The target is a HigB family toxin from a type II toxin-antitoxin system of Rhodocytophaga aerolata, and the starting design is a 65-residue minibinder that meets it with two helices.

Target sequence: MIVFPNREKIAKKNEYPESILHTLDAFYKIAYAAHWQTPSAVKQIFPEAEILKDGRIIIDIANQYHLIVKINPQFGAVHVQFFESYGKLSEILSSSSYLKKLEPLDKTTS

Starting design: MSESERMLAYMRAVLREYMRELREARRRGDRADIKIFEEYIRETREHYPEQAREVREERRRGGNQ

Modelled complex:
């Protein structure tokens, strides 16, 4: 699938540890080769991912960072919306009405 | 349509969606959401000229199908 934005734009936002960048690269490689038609297809590759009510997916990276993505099968696209540390993302979620309204479909089945 | 052309079309659709969401956030006075959608729009706009140039260069090489 196409992956937006490209990995380099995400990797340049902060000084990430090399182990984190390698894991991000692995996601980009998997997503580029993928043909995901549903959020459930993403969860089959990333079983601990959480699917939100609006179809966005939260993926844990090395137990330190969260990757929030949205798929659009009509465009064949994976949109990387957030790649932030757990603390930073928690801060954003607590302050945003848009993000607060997003709930996991079922967190226990993750 | 090439992957580059799909990316450019997707970026236009995303901008349209985010601009609509920003207008709605402004109407309800939601400062946190305003900031989020302004950032989303800014990031998408930063990438757009680069993507448009990539499409144009592909077409010049005779890769347009």
């Amino acid at each position: 699938m196409i992956v937006f934005p490209n990995r380099e734009k995400i990797a340049k936002k902060n000084e990430y540890p090399e182990s984190i960048l390698h894991t991000l690269d692995a996601f980009y490689k998997i997503a580029y080769a993928a043909h995901w038609q549903t959020p459930s297809a993403v969860k089959q590759i990333f079983p601990e991912a959480e699917i939100l009510k609006d179809g966005r997916i939260i993926i844990d990276i090395a137990n330190q960072y969260h990757l929030i993505v949205k798929i659009n099968p009509q465009f064949g696209a994976v949109h990387v919306q957030f790649f932030e540390s757990y603390g930073k993302l928690s801060e954003i979620l607590s302050s945003s009405s848009y993000l607060k309204k997003l709930e996991p479909l079922d967190k226990t089945t993750s | 349509m090439s992957e580059s052309e799909r990316m450019l079309a997707y970026m236009r659709a995303v901008l349209r969606e985010y601009m609509r969401e920003l207008r709605e956030a402004r109407r309800r006075g939601d400062r946190a959401d305003i900031k989020i959608f302004e950032e989303y729009i800014r990031e998408t706009r930063e990438h757009y000229p680069e993507q448009a140039r990539e499409v144009r260069e592909e077409r010049r090489r005779g890769g347009n199908q």

The binder's first helix lies across the target's strands, by Ile2, Phe4 and His79, and reaches the neighbouring Phe75. Its second helix runs from the target's Ser95 and Tyr98 to Lys9 and Lys13. All structures and binding outcomes here are computed estimates, and none has been measured. Each step changes the parent, meaning the best design so far, and is judged against it.

## Step 1: Tyr10 and Ala32

The binder's Tyr10 rests against the target's Asn72, Phe75, Ala77 and His79, hydrogen-bonding to the last, while Ala32 touches target Ser95. What happens to binding if we go with Tyr10→Val/Ala32→Asn?

Prediction: Binding gets weaker, and the parent stays. The variant has no reliable pose from which to read contacts. Valine may be too short to replace the ring, though Asn32 could share the blame.

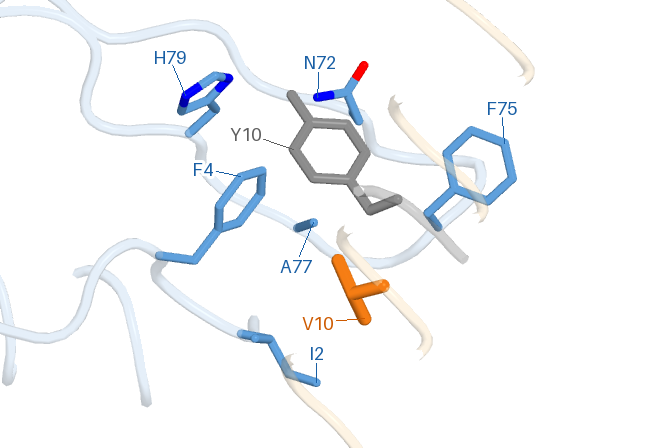
Tyr10→Val beside target Asn72, Phe75, Ala77 and His79, with the old side chain gray, the new one orange and target residues blue. Only one of the repeated predictions is pictured each time, with dashes for its possible hydrogen bonds; the text goes by what most predictions agree on, which may be fewer bonds.

## Step 2: Tyr10 and Met11

Next to that same Tyr10 on the first helix, Met11 leans on the target's Phe4. What's the likely effect of Tyr10→Phe/Met11→Ile?

Prediction: Likely a gain in binding, and both changes carry forward. Phe10 gives up the hydrogen bond but keeps tyrosine's packing partners and adds target Phe4, which Ile11 also touches. This largely nonpolar patch may value close packing over a hydroxyl, but neither change can take the credit alone.

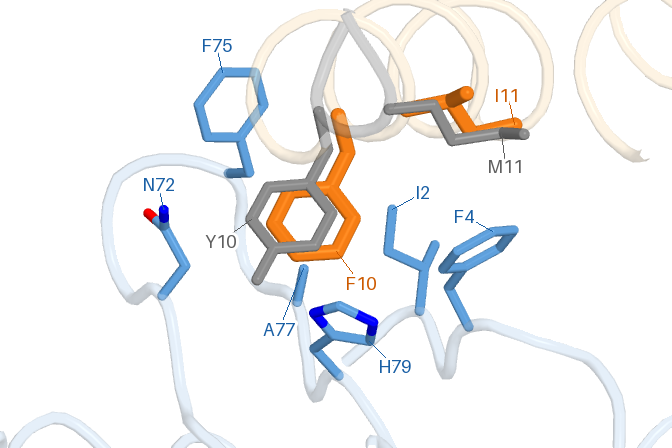
Tyr10→Phe/Met11→Ile with target Phe4, Asn72, Phe75, Ala77 and His79.

## Step 3: Glu50

Glu50, on the second helix, pairs with target Lys9 in the starting design but has no stable contact in this parent. Does Glu50→Asp push the affinity up or down?

Prediction: Neither direction, it seems, so Glu50 stays. The shorter Asp50 keeps the negative charge and only grazes Lys9, suggesting that little depends on this pairing.

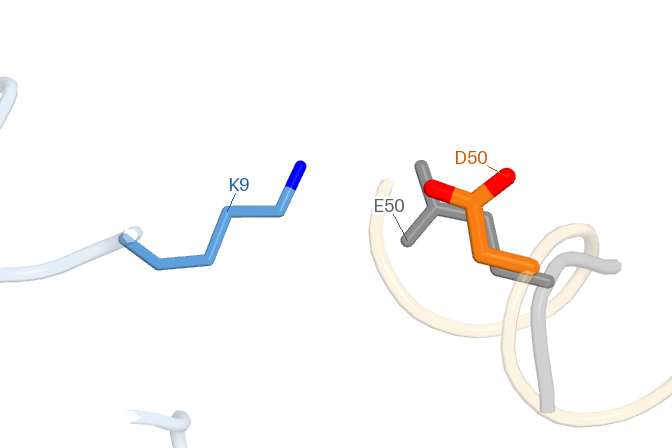
Glu50→Asp with target Lys9.

## Step 4: Met7 and Phe37

The binder's Met7 sits against target Ile2 and Phe4, and Phe37, on the second helix, against target Tyr98. Does Met7→Trp/Phe37→Tyr make the binder stick better?

Prediction: No, it makes binding much worse, and the pair is dropped. No convincing complex emerges. Tryptophan may be too bulky for a spot that flexible methionine fits, but the added hydroxyl at 37 could also matter.

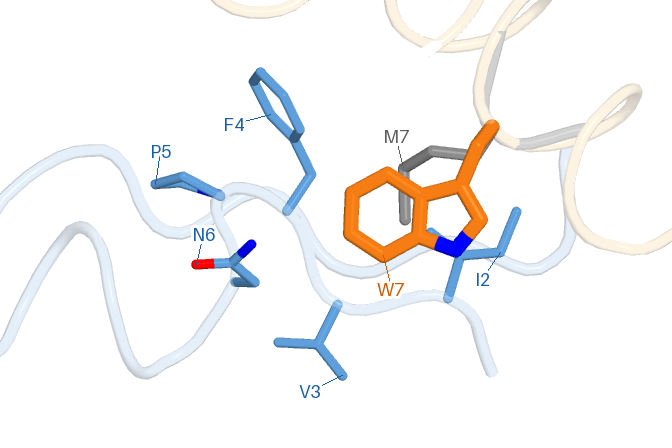
Met7→Trp with target Ile2, Val3, Phe4 and Pro5.

## Step 5: Phe10

The binder's Phe10 lies among the target's Phe4, Asn72, Phe75, Ala77 and His79. Does the Phe10→Met variant hold on more tightly?

Prediction: Seemingly not; its grip loosens, so Phe10 remains. Met10 loses Phe4 while keeping the other partners. Taken with the valine variant, this suggests that a broad, flat ring fills the site better than other nonpolar shapes.

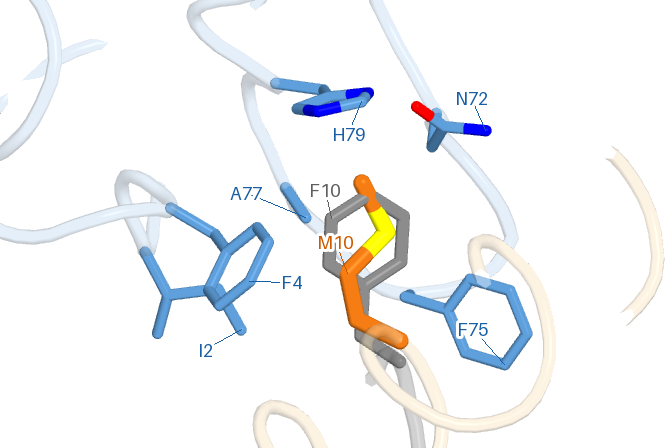
Phe10→Met with target Phe4, Asn72, Phe75, Ala77 and His79.

## Step 6: His47

His47, on the second helix, touches the target's Phe4 and Lys9. Is His47→Tyr likely to hurt the interaction?

Prediction: No, it probably stays the same, and the parent is kept. Tyr47 retains both partners and reaches target Pro5 as well. Either ring seems to serve here, and the extra contact brings no evident benefit.

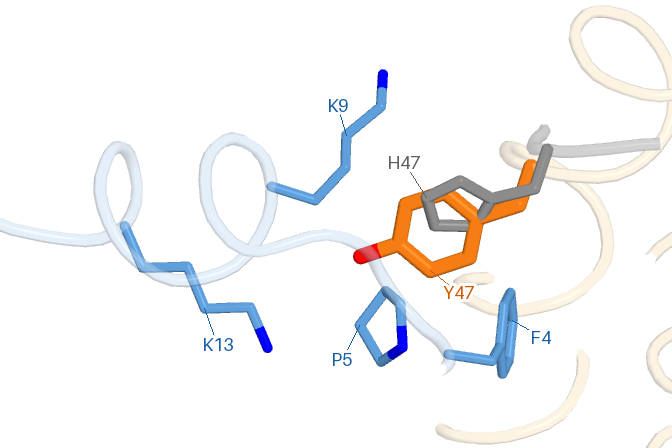
His47→Tyr with target Phe4, Pro5 and Lys9.

## Step 7: Glu3 and Thr44

Early in the first helix, Glu3 touches target Ile2 and Tyr32 and hydrogen-bonds to the tyrosine. Thr44, on the second, meets target Phe4. What happens to binding with Glu3→Met/Thr44→Leu?

Prediction: It gets far weaker, and neither change is kept. The binder's placement becomes uncertain. Methionine cannot reproduce glutamate's hydrogen bond, and leucine may crowd Phe4; either could be responsible.

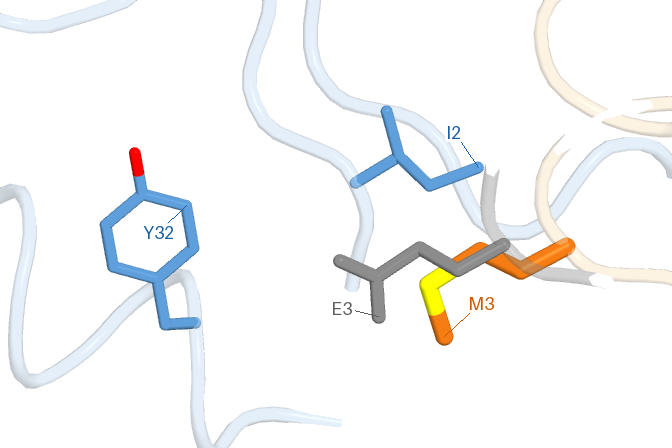
Glu3→Met with target Ile2 and Tyr32.

## Step 8: Arg6

Arg6, on the first helix, lies against target Ile2 and Phe75 and hydrogen-bonds to the Phe75 backbone. What's the likely effect of Arg6→Phe?

Prediction: Likely a large loss in binding, so Arg6 stays. The variant settles into no trustworthy pose. Arginine offers a long stem for packing and a tip that donates hydrogen bonds, and a rigid nonpolar ring probably cannot do both jobs.

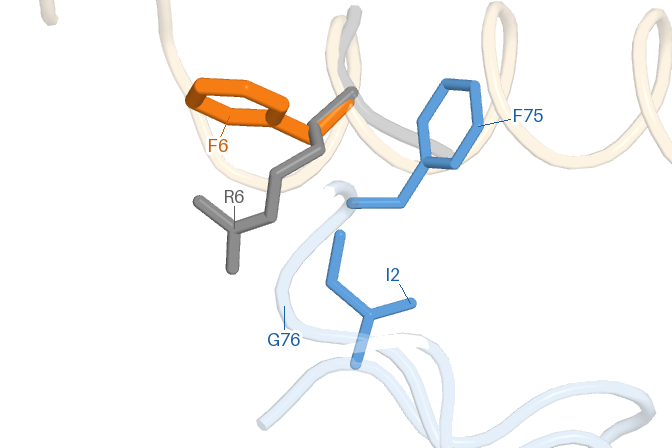
Arg6→Phe with target Ile2, Phe75 and Gly76.

## Step 9: Ala9 and Arg45

Ala9, within the first helix, touches target Phe75, whereas Arg45 on the second has no lasting target contact. Does Ala9→Pro/Arg45→Lys move the affinity up or down?

Prediction: Down, and the parent stands. Pro9 still meets Phe75 and Lys45 remains unengaged, but binder Arg6 stops packing against Phe75 and Asp33 loses a hydrogen bond to target Ser97. Proline tends to distort helices, making it the likelier culprit, though it is not tested alone.

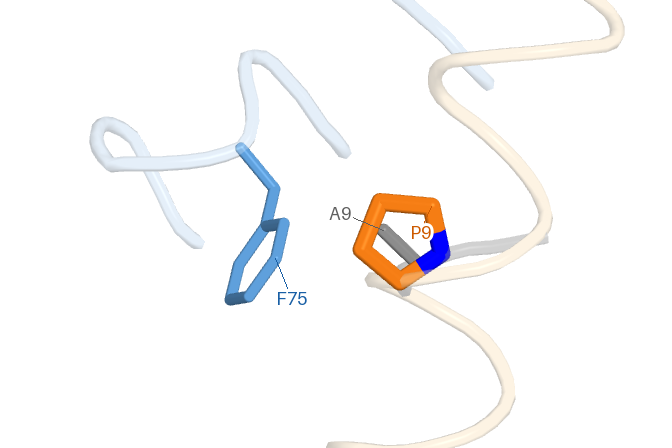
Ala9→Pro with target Phe75.

## Step 10: Tyr40

Tyr40, midway along the second helix, only brushes the target's Gln81 and Phe82. Does Tyr40→Lys make the binder stick better?

Prediction: Yes, it improves binding, and Lys40 joins the parent. It packs against Phe82 and hydrogen-bonds to the Gln81 backbone. A flexible chain with an amino tip apparently reaches what the stiff ring could not.

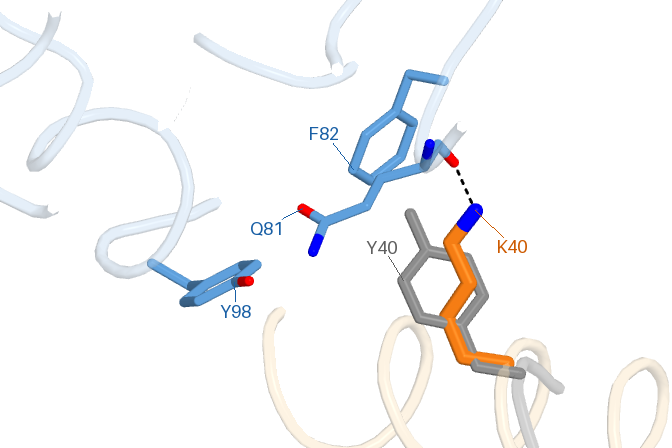
Tyr40→Lys with target Gln81, Phe82 and Tyr98.

## Step 11: Tyr18

Farther along the first helix, Tyr18 rests on the target's His79. Does the Tyr18→Asn variant grip the target more tightly?

Prediction: Seemingly not; its grip stays similar, and Tyr18 is retained. Asn18 makes no stable contact, and binder Thr44 also slips off target Phe4. These contacts appear dispensable in this parent.

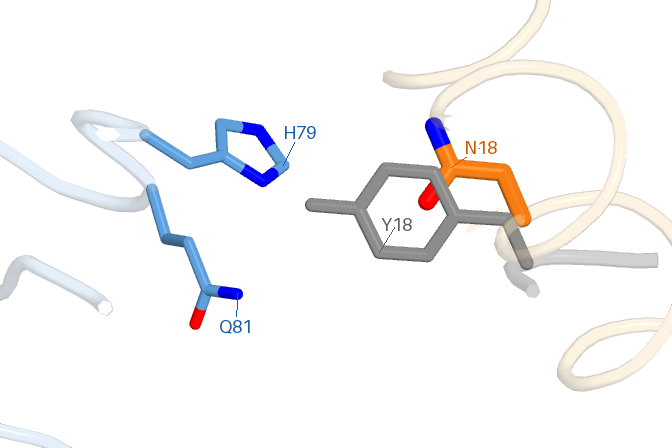
Tyr18→Asn with target His79 and Gln81.

## Step 12: Phe37

The binder's Phe37 sets its ring against the target's Tyr98. Is Phe37→Leu likely to hurt the interaction?

Prediction: No, it should actually help, and Leu37 carries forward. Leucine still touches Tyr98, and binder Glu21 now packs against that tyrosine and hydrogen-bonds to it. Binder Asp33 gains a hydrogen bond to the target's Ser97 backbone, while Ala32 leaves target Ser95. The smaller side chain may let Tyr98 settle between the helices.

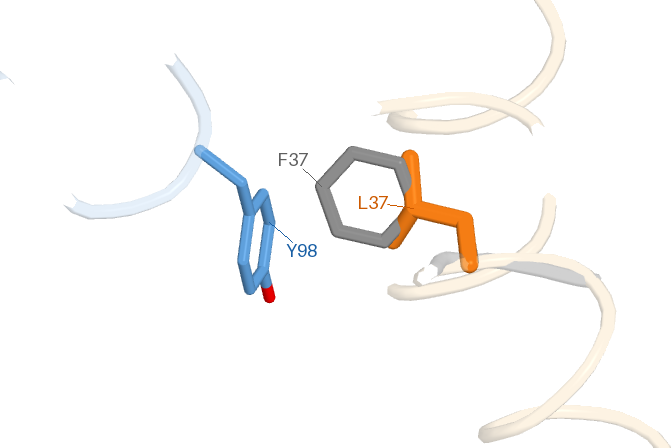
Phe37→Leu with target Tyr98.

## Step 13: Ala13

Ala13, on the first helix, presents its methyl group to target Phe75. What happens to binding if we choose Ala13→Phe?

Prediction: Nothing really; it's roughly unchanged, and Ala13 stays. Phe13 also touches Phe75, but binder Arg6 no longer packs there. The larger ring may simply trade one contact for another.

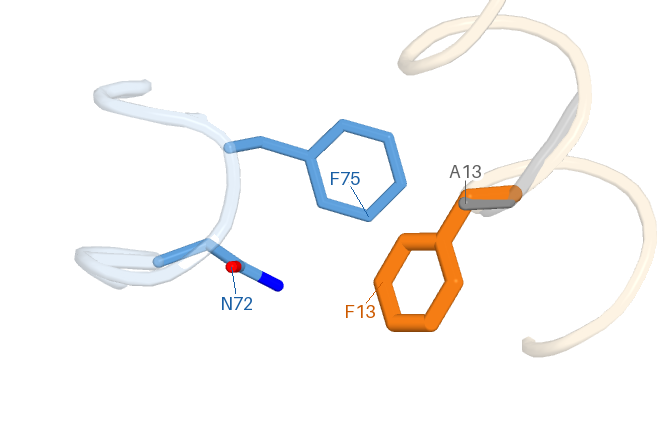
Ala13→Phe with target Asn72 and Phe75.

## Step 14: Glu21

The binder's Glu21 lies against target Tyr98 and hydrogen-bonds to it. What's the likely effect of Glu21→Gln?

Prediction: Likely no real change, so the parent is kept. Gln21 only skims Tyr98, and the salt bridge from binder Glu43 to target Lys13 disappears. Neither seems essential, which cautions against crediting Glu21's hydrogen bond for the predicted gain with Leu37.

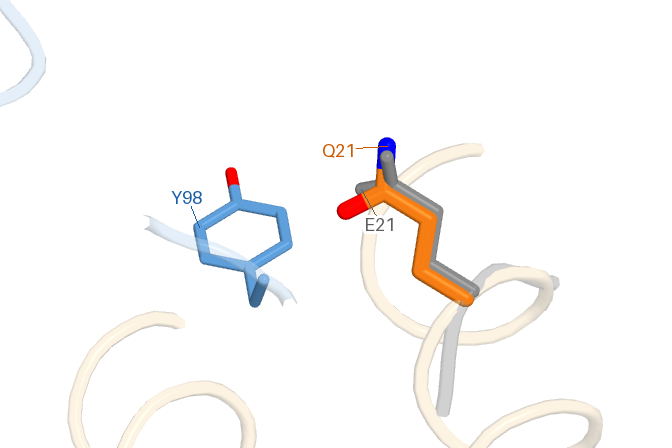
Glu21→Gln with target Tyr98.

## Step 15: Leu22 and Asp30

Leu22, on the first helix, has no regular target partner, while Asp30, in the loop between the helices, hydrogen-bonds to target Ser97. Does Leu22→Phe/Asp30→Ala push the affinity up or down?

Prediction: Up, and both changes enter the parent. Neither Phe22 nor Ala30 makes a stable target contact, so the interface does not explain the result. An effect on the binder's own shape is possible, and the two contributions cannot be separated.

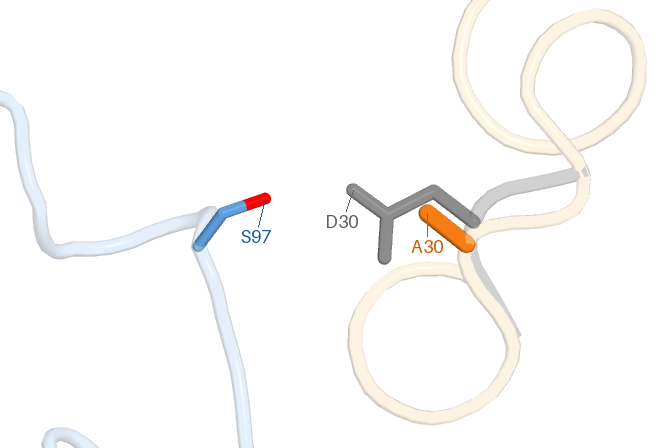
Asp30→Ala with target Ser97.

## Step 16: Leu37

The binder's Leu37 sits against target Tyr98, as does Glu21. Does Leu37→Phe make this parent stick better?

Prediction: No, it makes binding worse, so Leu37 remains. Phe37 touches Tyr98 and binder Ala32 regains target Ser95, but Glu21 loses its packing and hydrogen bond with Tyr98. This mirrors step 12 and supports the idea that a ring at 37 crowds the tyrosine.

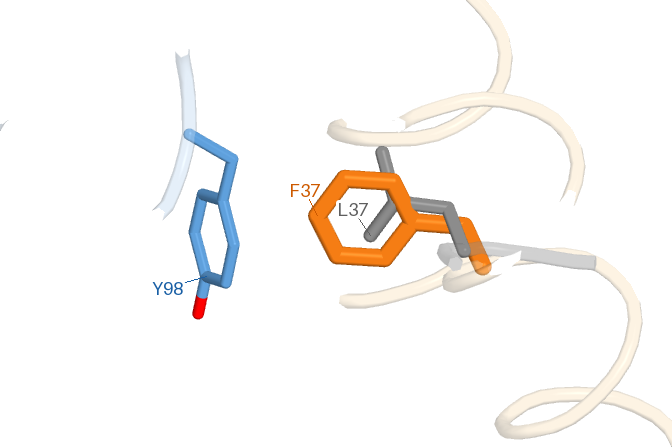
Leu37→Phe with target Tyr98.

## The resulting design

The best design comes from step 15 and carries Tyr10→Phe/Met11→Ile/Leu22→Phe/Asp30→Ala/Phe37→Leu/Tyr40→Lys. It is predicted to bind far better than the starting design, with a confidently modelled interface.

Final design: MSESERMLAFIRAVLREYMREFREARRRGARADIKILEEKIRETREHYPEQAREVREERRRGGNQ

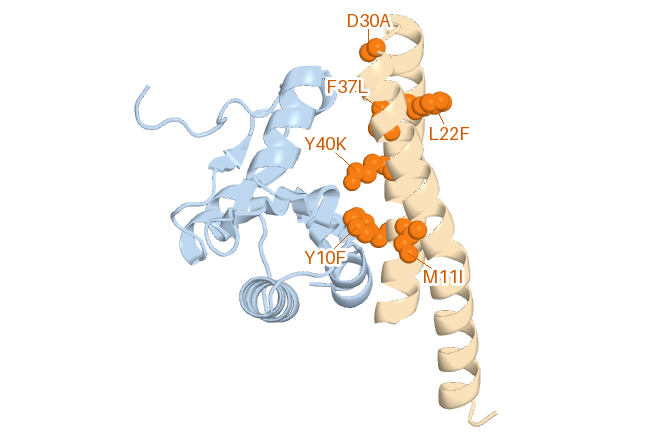
The final complex, with the target pale blue, the binder pale orange and side chains that differ from the start as orange spheres.

## What this target wants

On the first helix, the predictions favor nonpolar packing over the target's strands: a phenylalanine ring at binder position 10, with Met7 and Ile11 against target Phe4. They also favor keeping Arg6, which combines packing with a hydrogen bond to the target's Phe75 backbone. Glu3, bonded to target Tyr32, is prudent to keep, although it is never changed alone.

On the second helix, they favor leucine over phenylalanine at 37, against target Tyr98, and lysine at 40, reaching the target's Gln81 backbone and Phe82 despite the like charge of target Lys13 nearby. Binder Asp33 hydrogen-bonds to target Ser97 and Tyr98, but its importance is untested. Positions 13, 18, 21, 47 and 50 each tolerate the substitution tried, without predicted gain.

The predictions argue against losing the ring at 10 or placing phenylalanine at 6 or 37. With less certainty, since each comes paired with another change, they also discourage proline at 9, tryptophan at 7, methionine at 3 and leucine at 44.